Side-chain swaps in a minibinder against a YbaK-like protein

A tyrosine on a helix of the target offers a binder both an aromatic ring and a hydroxyl, in a site that also holds lysines, leucines and serines. The target is the YbaK/prolyl-tRNA synthetase associated region from Bacteria candidate phyla, and the binder has 76 residues.

Target sequence: MINQNEIYAKIIQILDNNGVEYKLFSHQEALTYEDLAKVQQEAGFIGTEMKCLVLKANDTFFVYITLQGEKVNFDTIKEKLGVNKIKLCSSEELQEYFGAKPGCAYPFGFAVQYDIYIDPRIYNQNWLLFSPILPTKTVQAKGVDLKKVFDNIENKIEEVTNFNVSVQ

Starting binder: MKLKAETLLSGDDVVLEVKGKEFHVREAYKKDGLVYMSVHNIHTDKIVKAIFDEKNGKIVIDGIEYDAKDVEHVRV

Nothing here is measured in a lab: the structures are predicted, and each effect is judged by how a model rates the interface. Each mutant is built on and compared with the template, the best design so far. Swaps are always in the binder, and target residues, such as that tyrosine, target Y33, are marked as such.

1. Q: What happens when V14G removes a side chain from the binder's first strand? A: The mutant scores above the starting design and becomes the template. Valine and glycine alike only graze target Y33. Elsewhere, binder T7 settles against target Y33, binder H24 meets target F74, and binder R26 hydrogen-bonds to the backbone of target I86, while some other hydrogen bonds disappear. Glycine may let the binder sit differently, but its own contacts do not explain the gain.

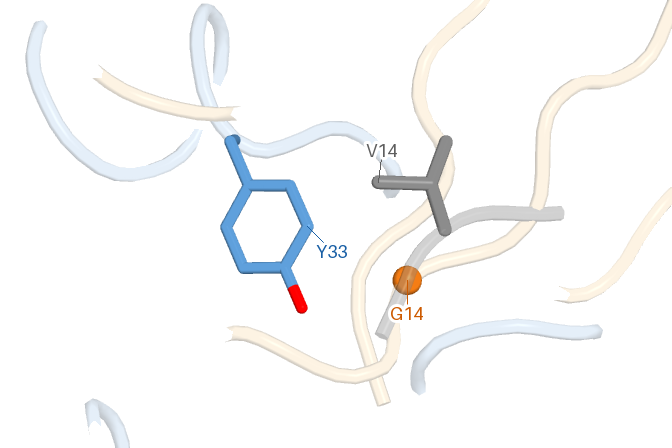
V14G beside target Y33, with the old side chain in gray, the new one in orange and target residues in blue. Throughout, dashed lines are the polar contacts of just the one model drawn; the text counts only contacts that most of the models share.

2. Q: How does E22Q, in the second strand, fare? A: It scores far below the template. Binder E22 rests against target S91 and hydrogen-bonds to both its backbone and its side chain. With glutamine, the model cannot place the binder reliably. The two side chains are similar in size, which suggests that the carboxylate matters, perhaps as the stronger hydrogen-bond acceptor.

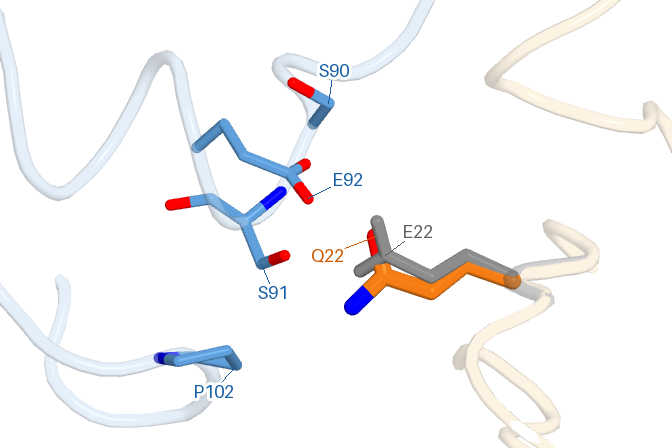
E22Q overlaid on the template's pose, with target S90, S91, E92 and P102.

3. Q: And E22N, a shorter amide? A: This also scores far below the template. Glutamate's hydrogen bonds to target S91 vanish, and asparagine keeps no stable contact with the target. It probably lacks the reach as well as the charge.

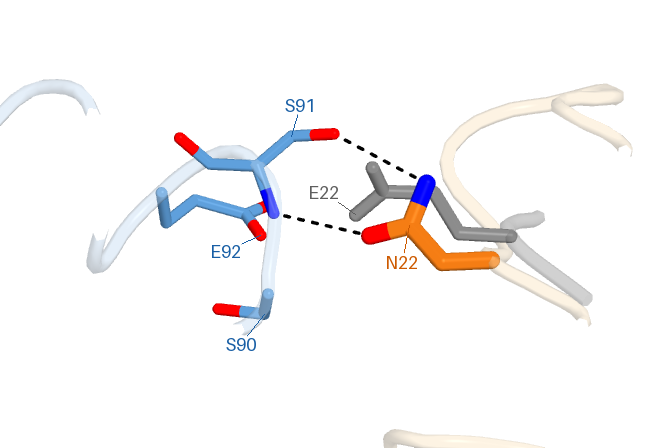
E22N with target S90, S91 and E92.

4. Q: What does reversing a charge in the second strand with R26E do? A: The mutant scores about level with the template, which keeps R26. Arginine lies against target F74 and bonds to the backbone of target I86, whereas glutamate just brushes target K71. The backbone of binder D12 gains a hydrogen bond to target Y33, so either that compensates or arginine contributes little.

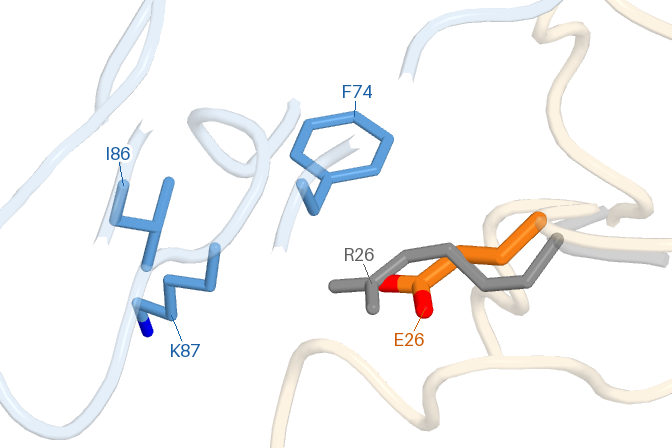
R26E with target F74, I86 and K87.

5. Q: How does H24L, on the same strand, compare? A: It scores below the template. Both side chains lie against target F74 and L88, but the mutant loses contacts elsewhere, including the backbone pairing of binder H73 with target Y33. A new salt bridge from binder D13 to target K71 does not make up the difference. Histidine's flat ring may seat the binder better than branched leucine does.

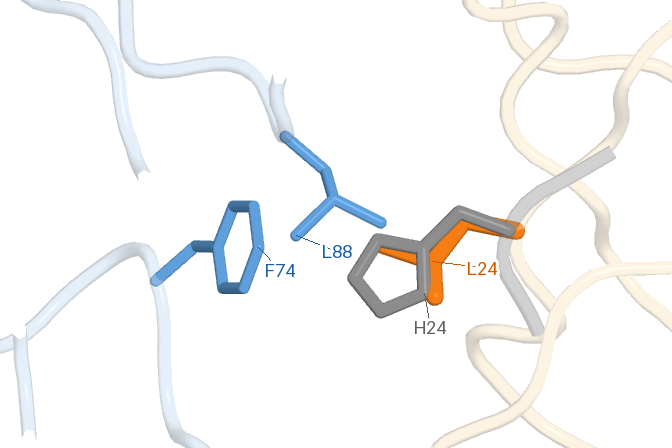
H24L with target F74 and L88.

6. Q: What comes of pairing G11F, in a loop, with E22L? A: The pair scores far below the template. Binder G11 only skims target K51 and G69 to K71, while binder E22 bonds to target S91. The mutant has no trustworthy docked structure. Leucine's side chain cannot form those bonds, a likely cause given mutants 2 and 3, although the bulky phenylalanine may contribute.

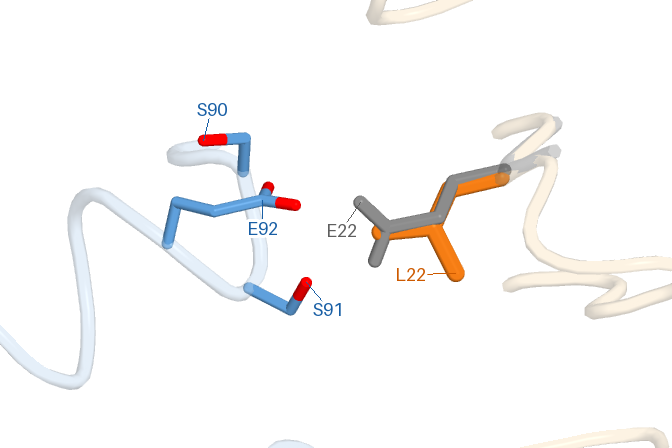
E22L overlaid on the template's pose, with target S90, S91 and E92.

7. Q: What is the effect of I42L, in another loop? A: Leucine scores above isoleucine and enters the template. Both lie against target L88 and S90. The backbone hydrogen bond from this position to target K87 goes, as does the bond from binder R26 to target I86, while binder E22 gains contact with target S90. Moving the branch away from the backbone may improve the fit.

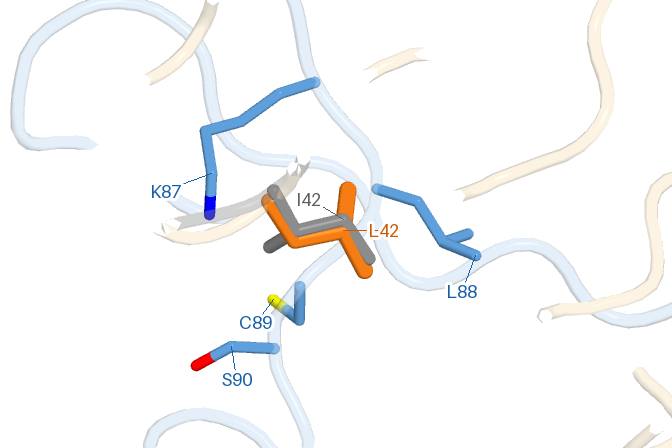
I42L with target K87, L88, C89 and S90.

8. Q: What if L42I is combined with E72P, in the last strand? A: The mutant scores below the template. Isoleucine restores the backbone bond to target K87, proline touches target T32 as lightly as glutamate does, and binder D13 leaves target L53. Mutant 7 suggests that the return to isoleucine is costly, while proline's share is unknown.

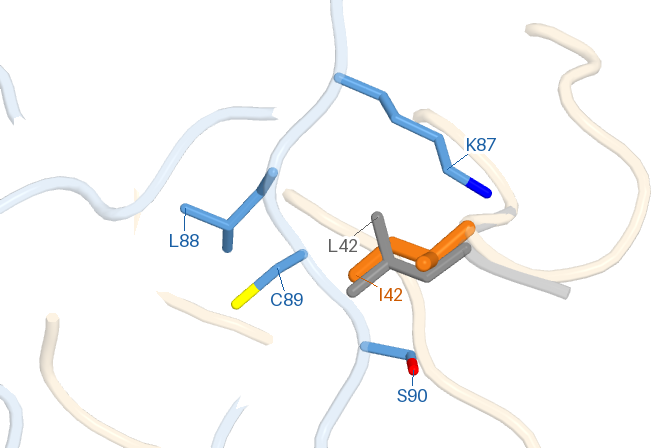
L42I with target K87, L88, C89 and S90.

9. Q: Where does E72R alone land? A: It scores roughly even with the template and is not carried forward. Arginine makes fuller contact with target T32 than glutamate does, but binder D13 loses target L53 and binder E22 loses target S90. The position appears to tolerate either charge.

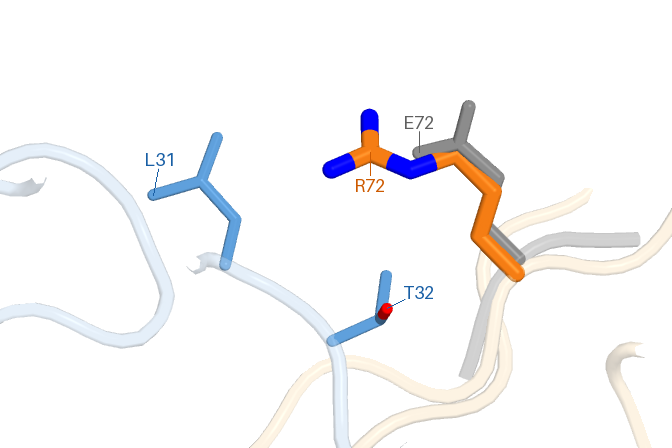
E72R with target L31 and T32.

10. Q: How do D13Y, in the first strand, and H73N, in the last, do together? A: They score below the template. Binder D13 forms a salt bridge with target K51 and nestles against target L53, whereas tyrosine leans on target K71. Asparagine preserves histidine's backbone pairing and packing with target Y33. The contacts point to position 13, though this mutant cannot separate the swaps.

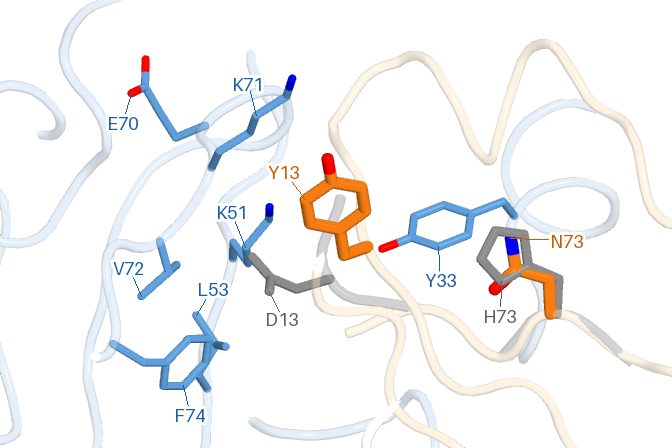
D13Y and H73N with target Y33, K51, L53, K71 and nearby residues.

11. Q: What about D13I by itself? A: It too scores below the template. Like tyrosine, isoleucine gives up target K51 and L53 for target K71. With position 13 now isolated, a reasonable inference is that a small acid suits target K51 better than an uncharged, bulkier group.

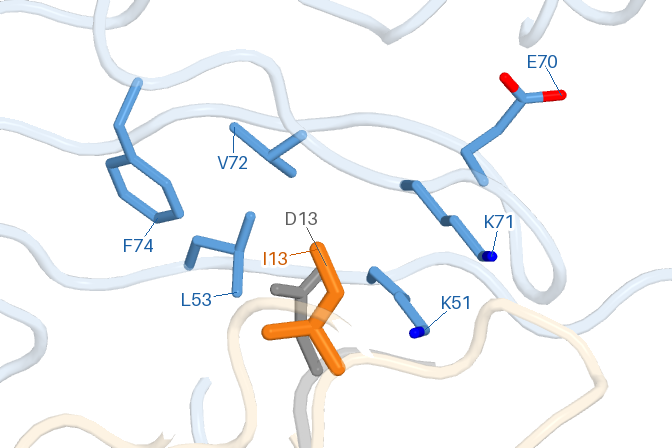
D13I with target K51, L53, K71 and nearby residues.

12. Q: What follows when E22T supplies a hydroxyl? A: Threonine scores far below glutamate. The template's E22 touches target S90 and bonds to target S91, but the mutant's placement is too uncertain to read contacts from. A short, neutral hydrogen-bonding group seems a poor substitute for a long acid.

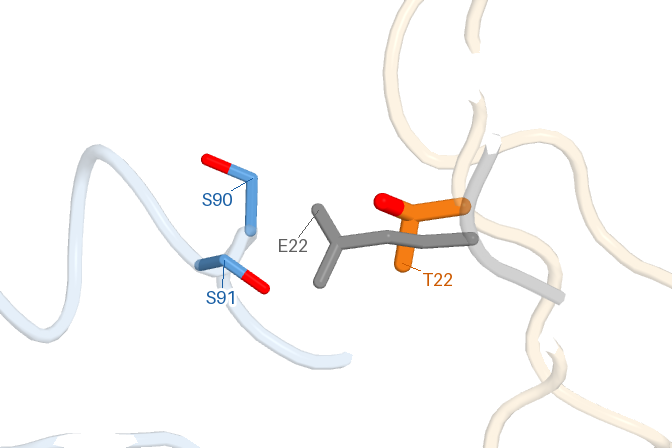
E22T with target S90 and S91.

13. Q: What do G11A and D45E, the latter in the fourth strand, do together? A: The mutant scores above the template and replaces it. Binder position 11 trades a backbone hydrogen bond to target K51 for contact with target Y33. Position 45 trades a salt bridge with target K85 for packing against target K87. Each swap adds a carbon and may improve the fit, but neither can be credited alone.

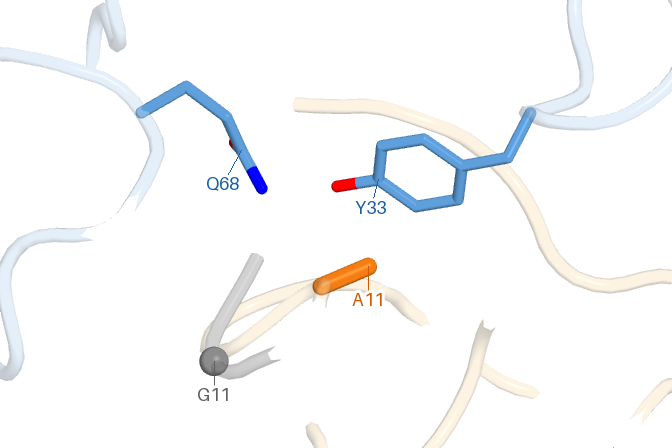
G11A with target Y33 and Q68, the earlier binder overlaid on the new pose.

14. Q: How do K4Y and R75W, near opposite ends of the chain, fare? A: Together they score far below the template. Binder K4 has no lasting target contact. Binder R75 forms a salt bridge with target E49, bonds to the backbones of target A30, L31 and G103, and lies along target T32, Y33 and L36. No dependable pose emerges for the mutant. Tryptophan cannot reproduce that polar network, making R75W the likelier cause, though it is not tested alone.

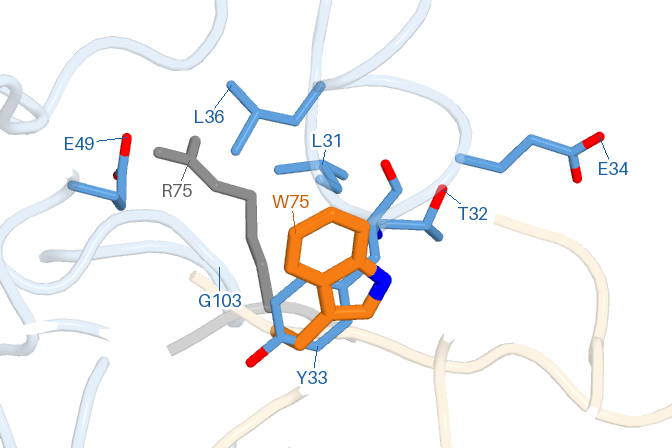
R75W overlaid on the template's pose, with target L31, Y33, E49, G103 and nearby residues.

15. Q: What does V76Q do at the binder's C terminus? A: It scores below the template. Valine sits against target K51 and L53, while glutamine shifts to target V54 and L88 and pairs its backbone with target G103 to A105. Binder D12 takes over the salt bridge to target K51 from D13, binder H73 loses its backbone bond to target Y33, and binder V74 leaves target P102. The new hydrogen bonds apparently do not repay displacing the tail.

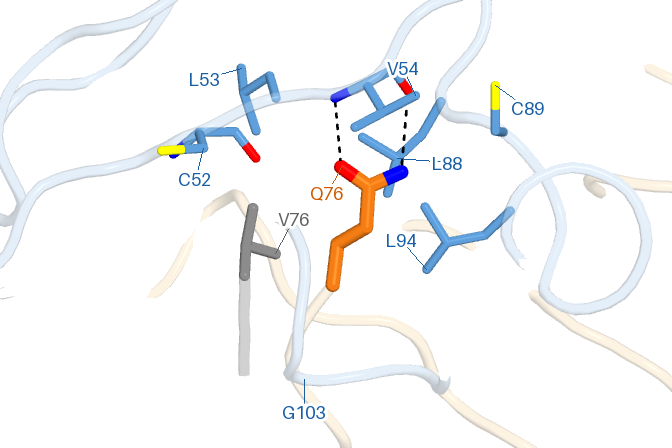
V76Q with target L53, V54, L88, G103 and nearby residues.

16. Q: What results from K2G, in the N-terminal loop, with E22L? A: This pair scores far below the template. Lysine and glycine both hardly reach target E34. Leucine only grazes target S91, without glutamate's hydrogen bonds, and binder L42 loses its packing against target K87 and S90. The other swaps at position 22 make E22L the probable cause.

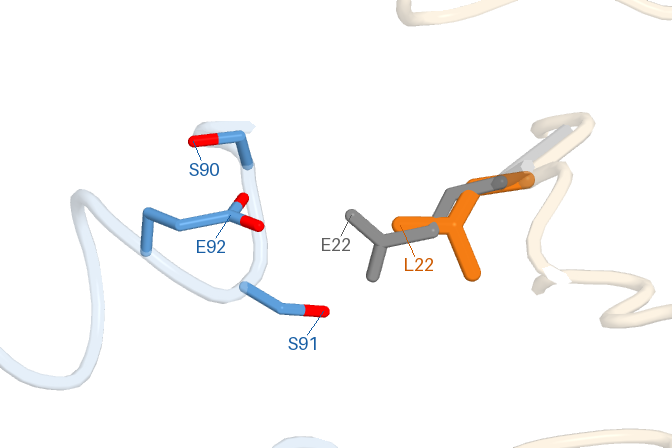
E22L with target S90, S91 and E92.

The best design overall is mutant 13, which carries G11A, V14G, I42L and D45E. It scores far above the start, and its interface is predicted with confidence.

Final binder: MKLKAETLLSADDGVLEVKGKEFHVREAYKKDGLVYMSVHNLHTEKIVKAIFDEKNGKIVIDGIEYDAKDVEHVRV

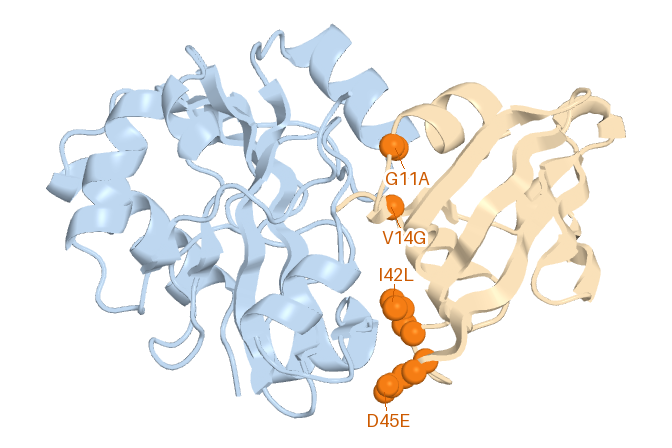
The whole final complex, with the target in pale blue, the binder in pale orange and side chains that differ from the start as orange spheres.

The predictions most clearly favor glutamate at binder position 22, hydrogen-bonded to target S91 despite the like charge of nearby target E92. They also favor aspartate at 13 facing target K51, histidine at 24 against target F74 and L88, and leucine at 42 against target L88 and S90. In the binder's tail, they favor a small hydrophobic residue at 76 and, judging from contacts and a paired swap, arginine at 75 reaching target E49, with the backbone at 73 paired to target Y33. Glycine is preferred to valine at binder position 14, and alanine at 11 with glutamate at 45 is favored as a pair. Binder positions 26 and 72 accept either charge.

The swaps to avoid, on these predictions, put neutral residues at binder position 22, bulky uncharged ones at 13, leucine at 24, glutamine at 76 and probably a large aromatic at 75.